# Reading a minibinder's interface with a Dokdonia dehydratase

The starting design is a 63-residue minibinder that lays a strand and a helix against its target, a putative pterin-4-alpha-carbinolamine dehydratase from Dokdonia.

Starting design: SAKEDVEGGKQLRMKTSWDKNGNPVVEIEPKPPDDPEIRREWEENLRFLEGLAAWIRREWPKR

Target: MKLTDDQINNRLEDFPDWEYDDNAIHTTIEFENFREVFATMTRIAFECEKMDHHPTWTNTYNELEISLNTHDADGVTEKDFDLAAAIDDILGA

The predicted pose of the binder on its target:
Amino acid sequence: MKLTDDQINNRLEDFPDWEYDDNAIHTTIEFENFREVFATMTRIAFECEKMDHHPTWTNTYNELEISLNTHDADGVTEKDFDLAAAIDDILGA
Amino acid sequence: SAKEDVEGGKQLRMKTSWDKNGNPVVEIEPKPPDDPEIRREWEENLRFLEGLAAWIRREWPKR
Repeated sequence: MKLTDDQINNRLEDFPDWEYDDNAIHTTIEFENFREVFATMTRIAFECEKMDHHPTWTNTYNELEISLNTHDADGVTEKDFDLAAAIDDILGA
Repeated sequence: SAKEDVEGGKQLRMKTSWDKNGNPVVEIEPKPPDDPEIRREWEENLRFLEGLAAWIRREWPKR
């Protein structure tokens, strides 16, 4: 179920590294080197398969930009925050 | 930073997104650097990304 802007902003209080913009929640992470970002992307990719929820993302060498929304809902849902939490856990947040 | 600043590293980008039919689309934008030492590391990183891309295309479901 699509969340309202107020609901999203309230949930983001627990996700300080994520921002709401353009009908999605976003984070950008800079890693020490390519090996670190590659290992992290691989872990996230497996978690996405486990949760059956997948991001749009762009890796540029040591940077990873992640955008989450729920296509079927045309917006942000609790699934997006569940995945954001899993990603934060992988990052050690 | 000197550790990740190699110009060739920045010439390698991967994007995973979804087409209109819900299929995962993985795009890699390789731009080989001229410096041989930088190119060697770049080629190794490209092989890693190509492996992950192939896995994503195979394992991520349609949306």

All structures and changes in binding described here are predicted, not measured.

The binder's first strand pairs with the target through backbone hydrogen bonds to target W57, N59 and Y61. Its second helix covers a hydrophobic stretch formed by target F34, F38, M41, A45 and F46, and the following loop settles around target H54. Each candidate is compared with the reference, the best design so far, which is initially the starting design. Mutations always refer to the binder.

## The first helix and the edges of the interface

The first candidate is E4D+G9A+E59P. Binder E4 has no lasting target contact, G9 grazes target Y61, and E59, in the second helix, grazes target E49. The modelled interface after these mutations is plausibly far less stable. No reliable bound arrangement emerges. Proline lacks the backbone NH that a helix uses for hydrogen bonding, making E59P a suspect, but the three effects cannot be separated.

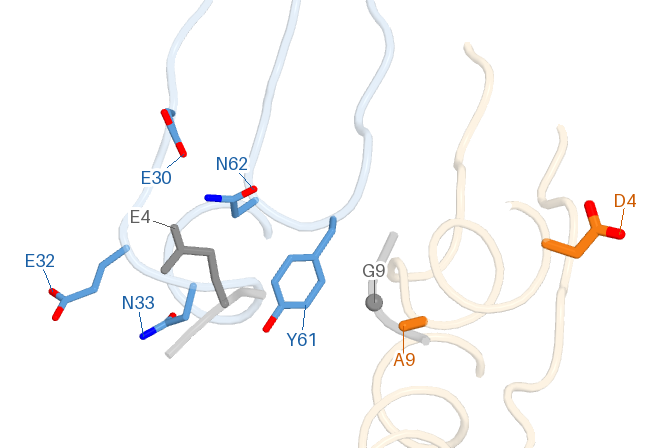
E4D and G9A are overlaid on the reference pose near target E30, E32, N33, Y61 and N62, with old side chains gray, new ones orange and target residues blue. Throughout, dashed lines are the polar contacts of just the one model drawn; the description keeps to bonds found in a majority of the models.

E4H changes only the first of those positions, where glutamate has no steady partner on the target. When you put it into the binder, predicted affinity holds, and the reference stays. Histidine finds no partner either, which suggests that this position contributes little to the interface.

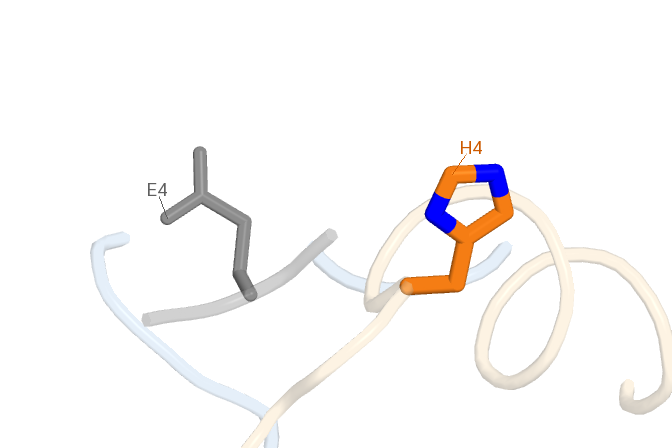
E4H is shown with the old binder overlaid on the new pose and no target residue near enough to draw.

## Around target F34, F38 and Y61

F48L replaces a second-helix phenylalanine that rests against target F34 and F38. Applied to the reference, it favors binding in the prediction and is carried forward. Leucine touches the same two rings, while binder K15 gains contact with target T58 and binder R63 hydrogen-bonds to target N69. A smaller hydrophobic side chain may let the binder settle more comfortably.

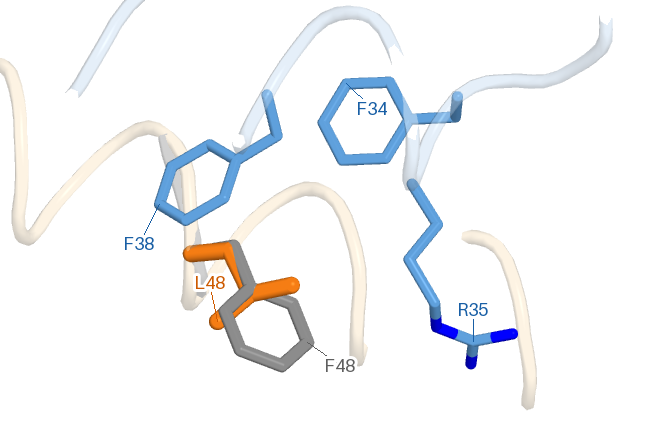
F48L is shown beside target F34, R35 and F38.

In E7M+L12Y+K15Q, the original E7 leans on target Y61, L12 shares a backbone hydrogen bond with that tyrosine, and K15 lies against target T58. For this candidate, computed binding probably deteriorates. Y12 reaches target F34 and Y61, but the backbone bond is gone, M7 has no steady contact, and Q15 only brushes target W57 and T58. The new packing may not repay those losses, though no single mutation can be blamed.

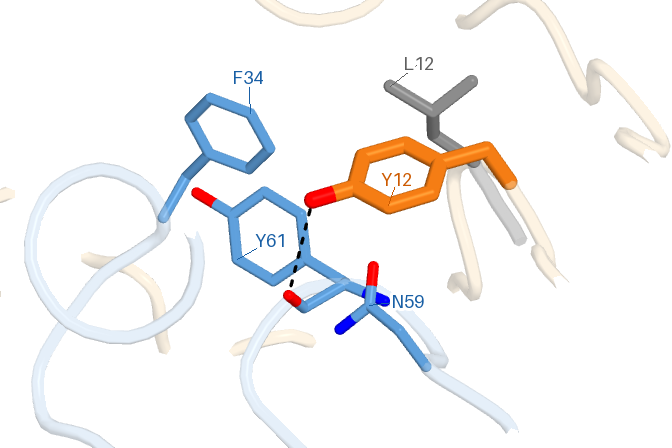
L12Y is shown with target F34, N59 and Y61.

E7F alone puts an aromatic ring where the first helix's glutamate meets target Y61. The predicted interface is plausibly as stable as before, and the mutation is not kept. Phenylalanine touches the same tyrosine, apparently offering no more than glutamate does.

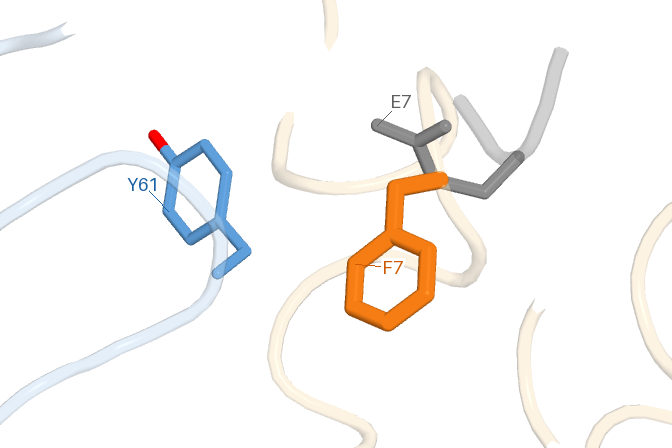
E7F is shown next to target Y61.

## Along the paired strands

R13G removes a first-strand side chain that lies against target T58. With this mutation in the binder, predicted affinity falls sharply. Glycine makes only glancing contact with target N59, T60 and Y61. Lost packing is one likely cost, and glycine's flexibility may also make the strand harder to hold in its pairing shape.

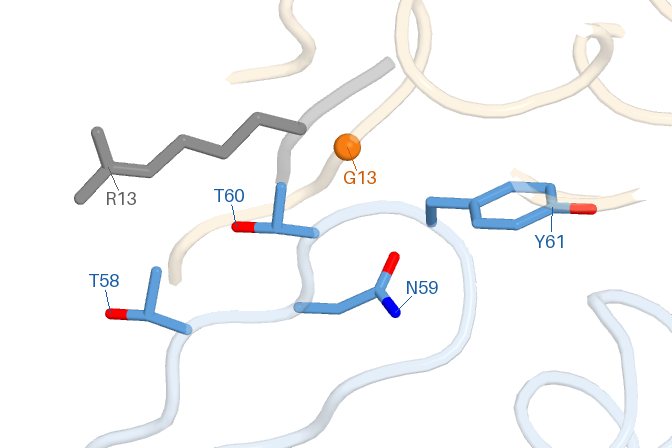
R13G is shown opposite target T58, N59, T60 and Y61.

Farther along the strand, W18T replaces a tryptophan resting on target H54. Applied to the reference, it is predicted to favor binding, and it is kept. Threonine touches target H71. Elsewhere, binder I56 meets target A45, binder W60 hydrogen-bonds to that alanine's backbone, and binder K62 forms a salt bridge with target E49. Threonine suits strands, and removing the bulky ring may let the neighboring helix and loop sit closer.

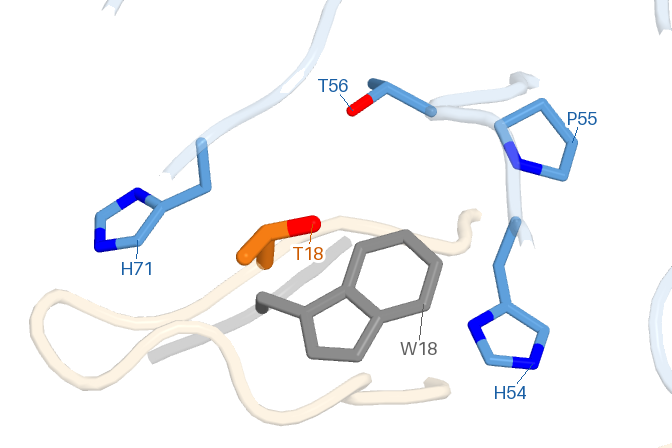
W18T is shown among target H54, P55, T56 and H71.

Q11L+T16I+E59R alters three different settings. Binder Q11, in a loop, has no steady contact; T16 packs against target W57 and hydrogen-bonds to the backbone of target P55 and W57; and E59 sits near the similarly charged target E49. For this candidate, modelled binding probably improves, and all three mutations enter the reference.

L11 remains out of contact. I16 gives up the hydroxyl's hydrogen bonds but keeps the backbone pairing and packing with target W57, while R59 forms a salt bridge with target E49. Turning repulsion into attraction is an appealing explanation, as is placing a more hydrophobic residue against tryptophan, but neither is tested alone.

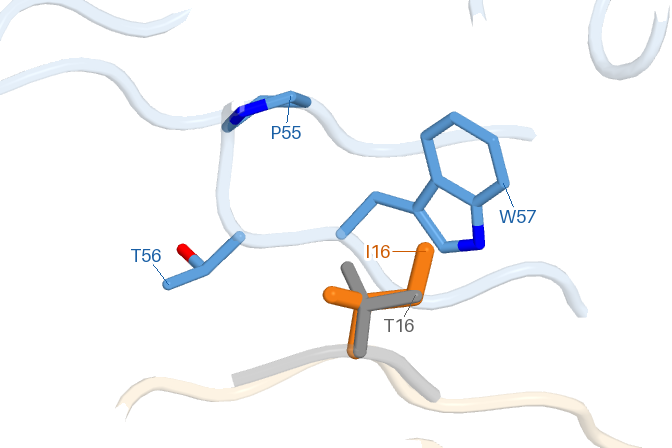
T16I is shown alongside target P55, T56 and W57.

## The two helices near target Y61 and F34

G9L adds a side chain to a first-helix glycine that just skims target T60 and Y61. The computed interface is plausibly more stable, and this candidate becomes the reference. Leucine packs against target Y61, although binder L12 loses its backbone bond to that residue. The added packing and leucine's stronger preference for helices may together outweigh the loss.

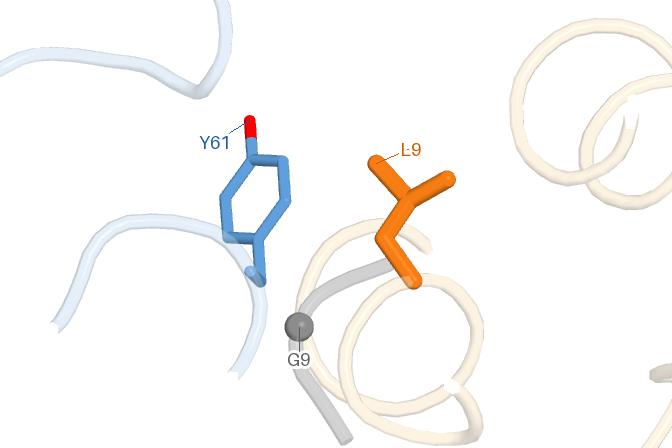
G9L is shown beside target Y61.

N45D swaps an amide for a carboxylate where the second helix touches target F34. When you put it into the binder, expected affinity drops steeply. Aspartate still touches the ring, so that contact alone does not explain the result. Asparagine's particular shape and neutral amide may matter here, and a negative charge is generally costly to shield from water.

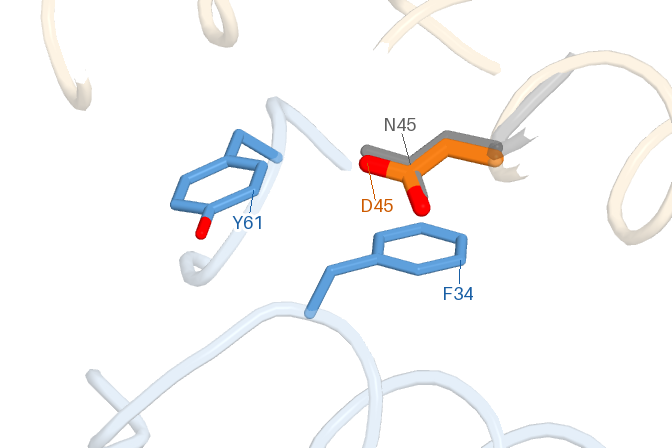
N45D is shown with target F34 and Y61.

## Around target H54 and W57

L48H+W60M+P61A spans the second helix and the terminal loop. Binder L48 touches target F34 and F38; W60 nestles among target A45, C48, E49 and H54, hydrogen-bonding to the alanine's backbone; and P61 meets target D52. Applied to the reference, the combination disfavors predicted binding.

H48 retains both aromatic neighbors, but M60 loses the packing and hydrogen bond with target A45, and A61 has no lasting contact. A looser loop, a more polar residue on the hydrophobic patch, or both could be responsible.

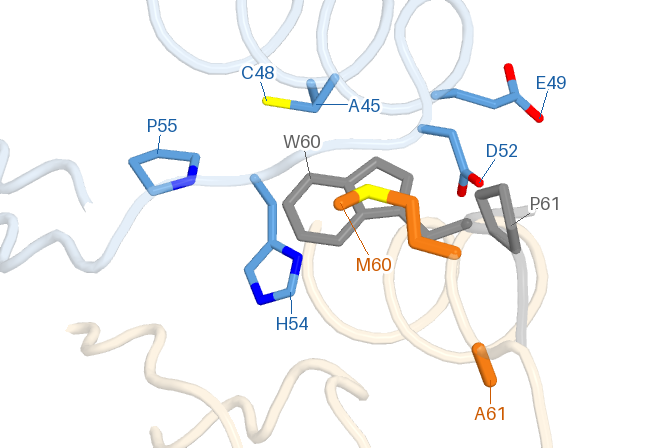
W60M and P61A are shown with target A45, C48, E49, D52, H54 and P55.

I16R changes the strand residue that pairs with and packs against target W57. For this candidate, modelled binding probably deteriorates severely. The binder can no longer be placed with confidence, so there are no new contacts to read. A site that accepts threonine and isoleucine, both compact and branched at the beta carbon, may be unable to house a long, charged side chain.

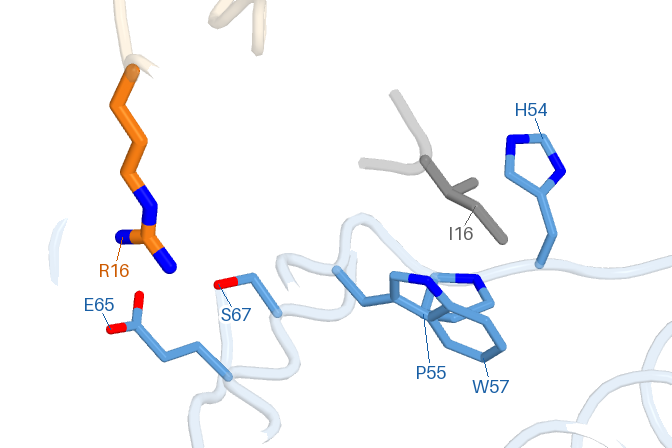
I16R is overlaid on the reference pose near target H54, P55, W57, E65 and S67.

## The face of the second helix

L52I moves a branch point in the side chain that lies against target F38 and M41. The predicted interface after this mutation is plausibly much less stable. Isoleucine keeps both neighbors and adds target T42, but binder K15 and T18 lose their packing against target T58 and H71, respectively. Branching nearer the backbone may shift the helix and disturb the strand, so an extra local contact need not mean a better fit.

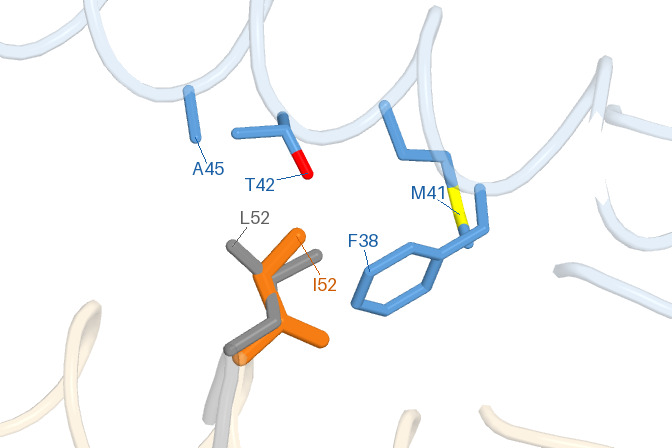
L52I is shown against target F38, M41, T42 and A45.

In L49Q+R59K+P61G, the original L49 touches target F34, R59 forms the salt bridge with target E49, and P61 rests on target D52. With these mutations in the binder, computed affinity falls a long way. Q49 still meets target F34 and adds a hydrogen bond to target N59, K59 touches target E49 without the salt bridge, and G61 loses contact. Burying a polar group, losing the charge pair and loosening the loop could each contribute.

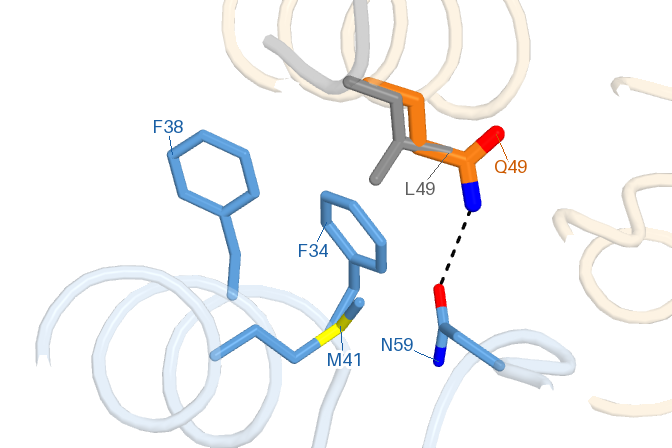
L49Q is shown among target F34, F38, M41 and N59.

I56W enlarges a side chain that sits against target A45. Applied to the reference, it is expected to disfavor binding. The tryptophan keeps that contact and reaches target C48 and H54, which binder W60 already touches. W60 in turn trades its hydrogen bond to the backbone of target A45 for one to target D52, suggesting that the two rings compete for space.

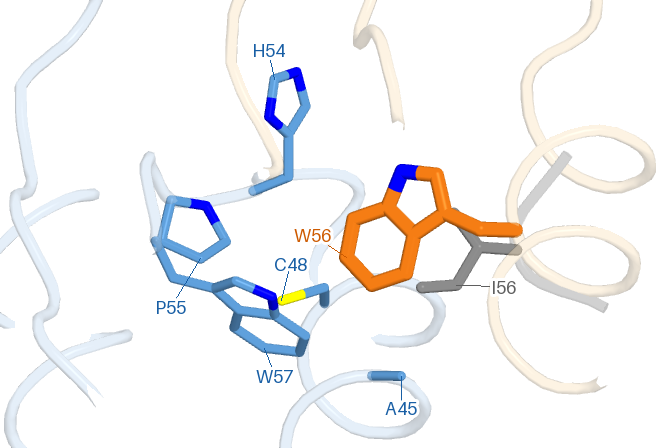
I56W is shown with target A45, C48, H54, P55 and W57.

N45T places a neutral, branched residue where asparagine meets target F34. For this candidate, predicted binding probably deteriorates greatly. Threonine keeps that contact, but binder K15 loses target T58, and binder T18 loses its hydrogen bond to target H54 and its packing against target H71. Since aspartate and threonine both fare poorly, charge cannot be the whole explanation; asparagine's geometry or hydrogen bonding may be what matters.

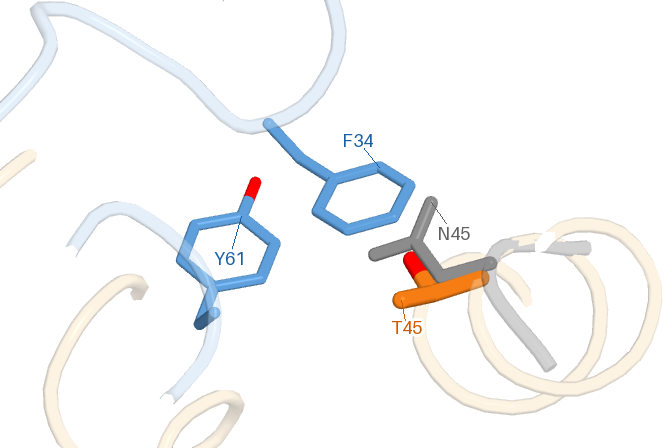
N45T is shown beside target F34 and Y61.

## The whole interface

The best design carries G9L+Q11L+T16I+W18T+F48L+E59R. Its predicted binding is far better than the starting design's, and its interface is modelled with confidence.

Final design: SAKEDVEGLKLLRMKISTDKNGNPVVEIEPKPPDDPEIRREWEENLRLLEGLAAWIRRRWPKR

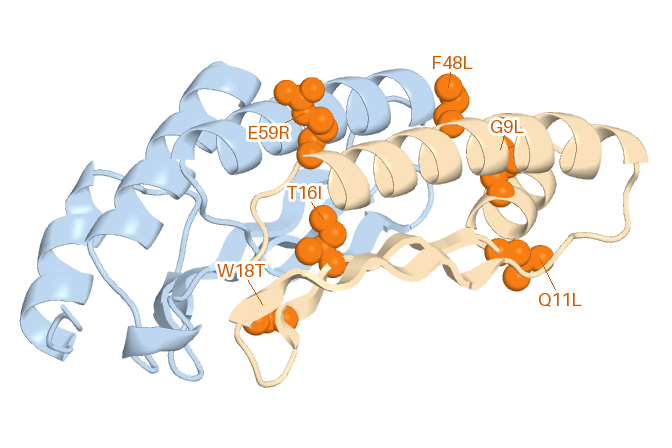
The final complex is shown with the target pale blue, the binder pale orange and the side chains that differ from the start as orange spheres.

The predictions favor a binder strand paired to target N59 and W57 through M14 and I16, with a substantial side chain at position 13, a compact branched one at 16, and threonine over tryptophan at 18. On the binder's first helix, they favor leucine at 9 against target Y61, while positions 4 and 7 tolerate the single changes tried.

On the second helix, they favor asparagine at 45 and leucines at 48 and 52 against target F34, F38 and M41, with binder L49, W55 and I56 completing the hydrophobic face. Binder R59 opposite target E49, and the loop's W60 and P61, also appear useful, though that evidence comes from combined mutations. The predictions argue against glycine at binder position 13, arginine at 16, aspartate or threonine at 45, isoleucine at 52, and tryptophan at 56, where it may crowd the loop.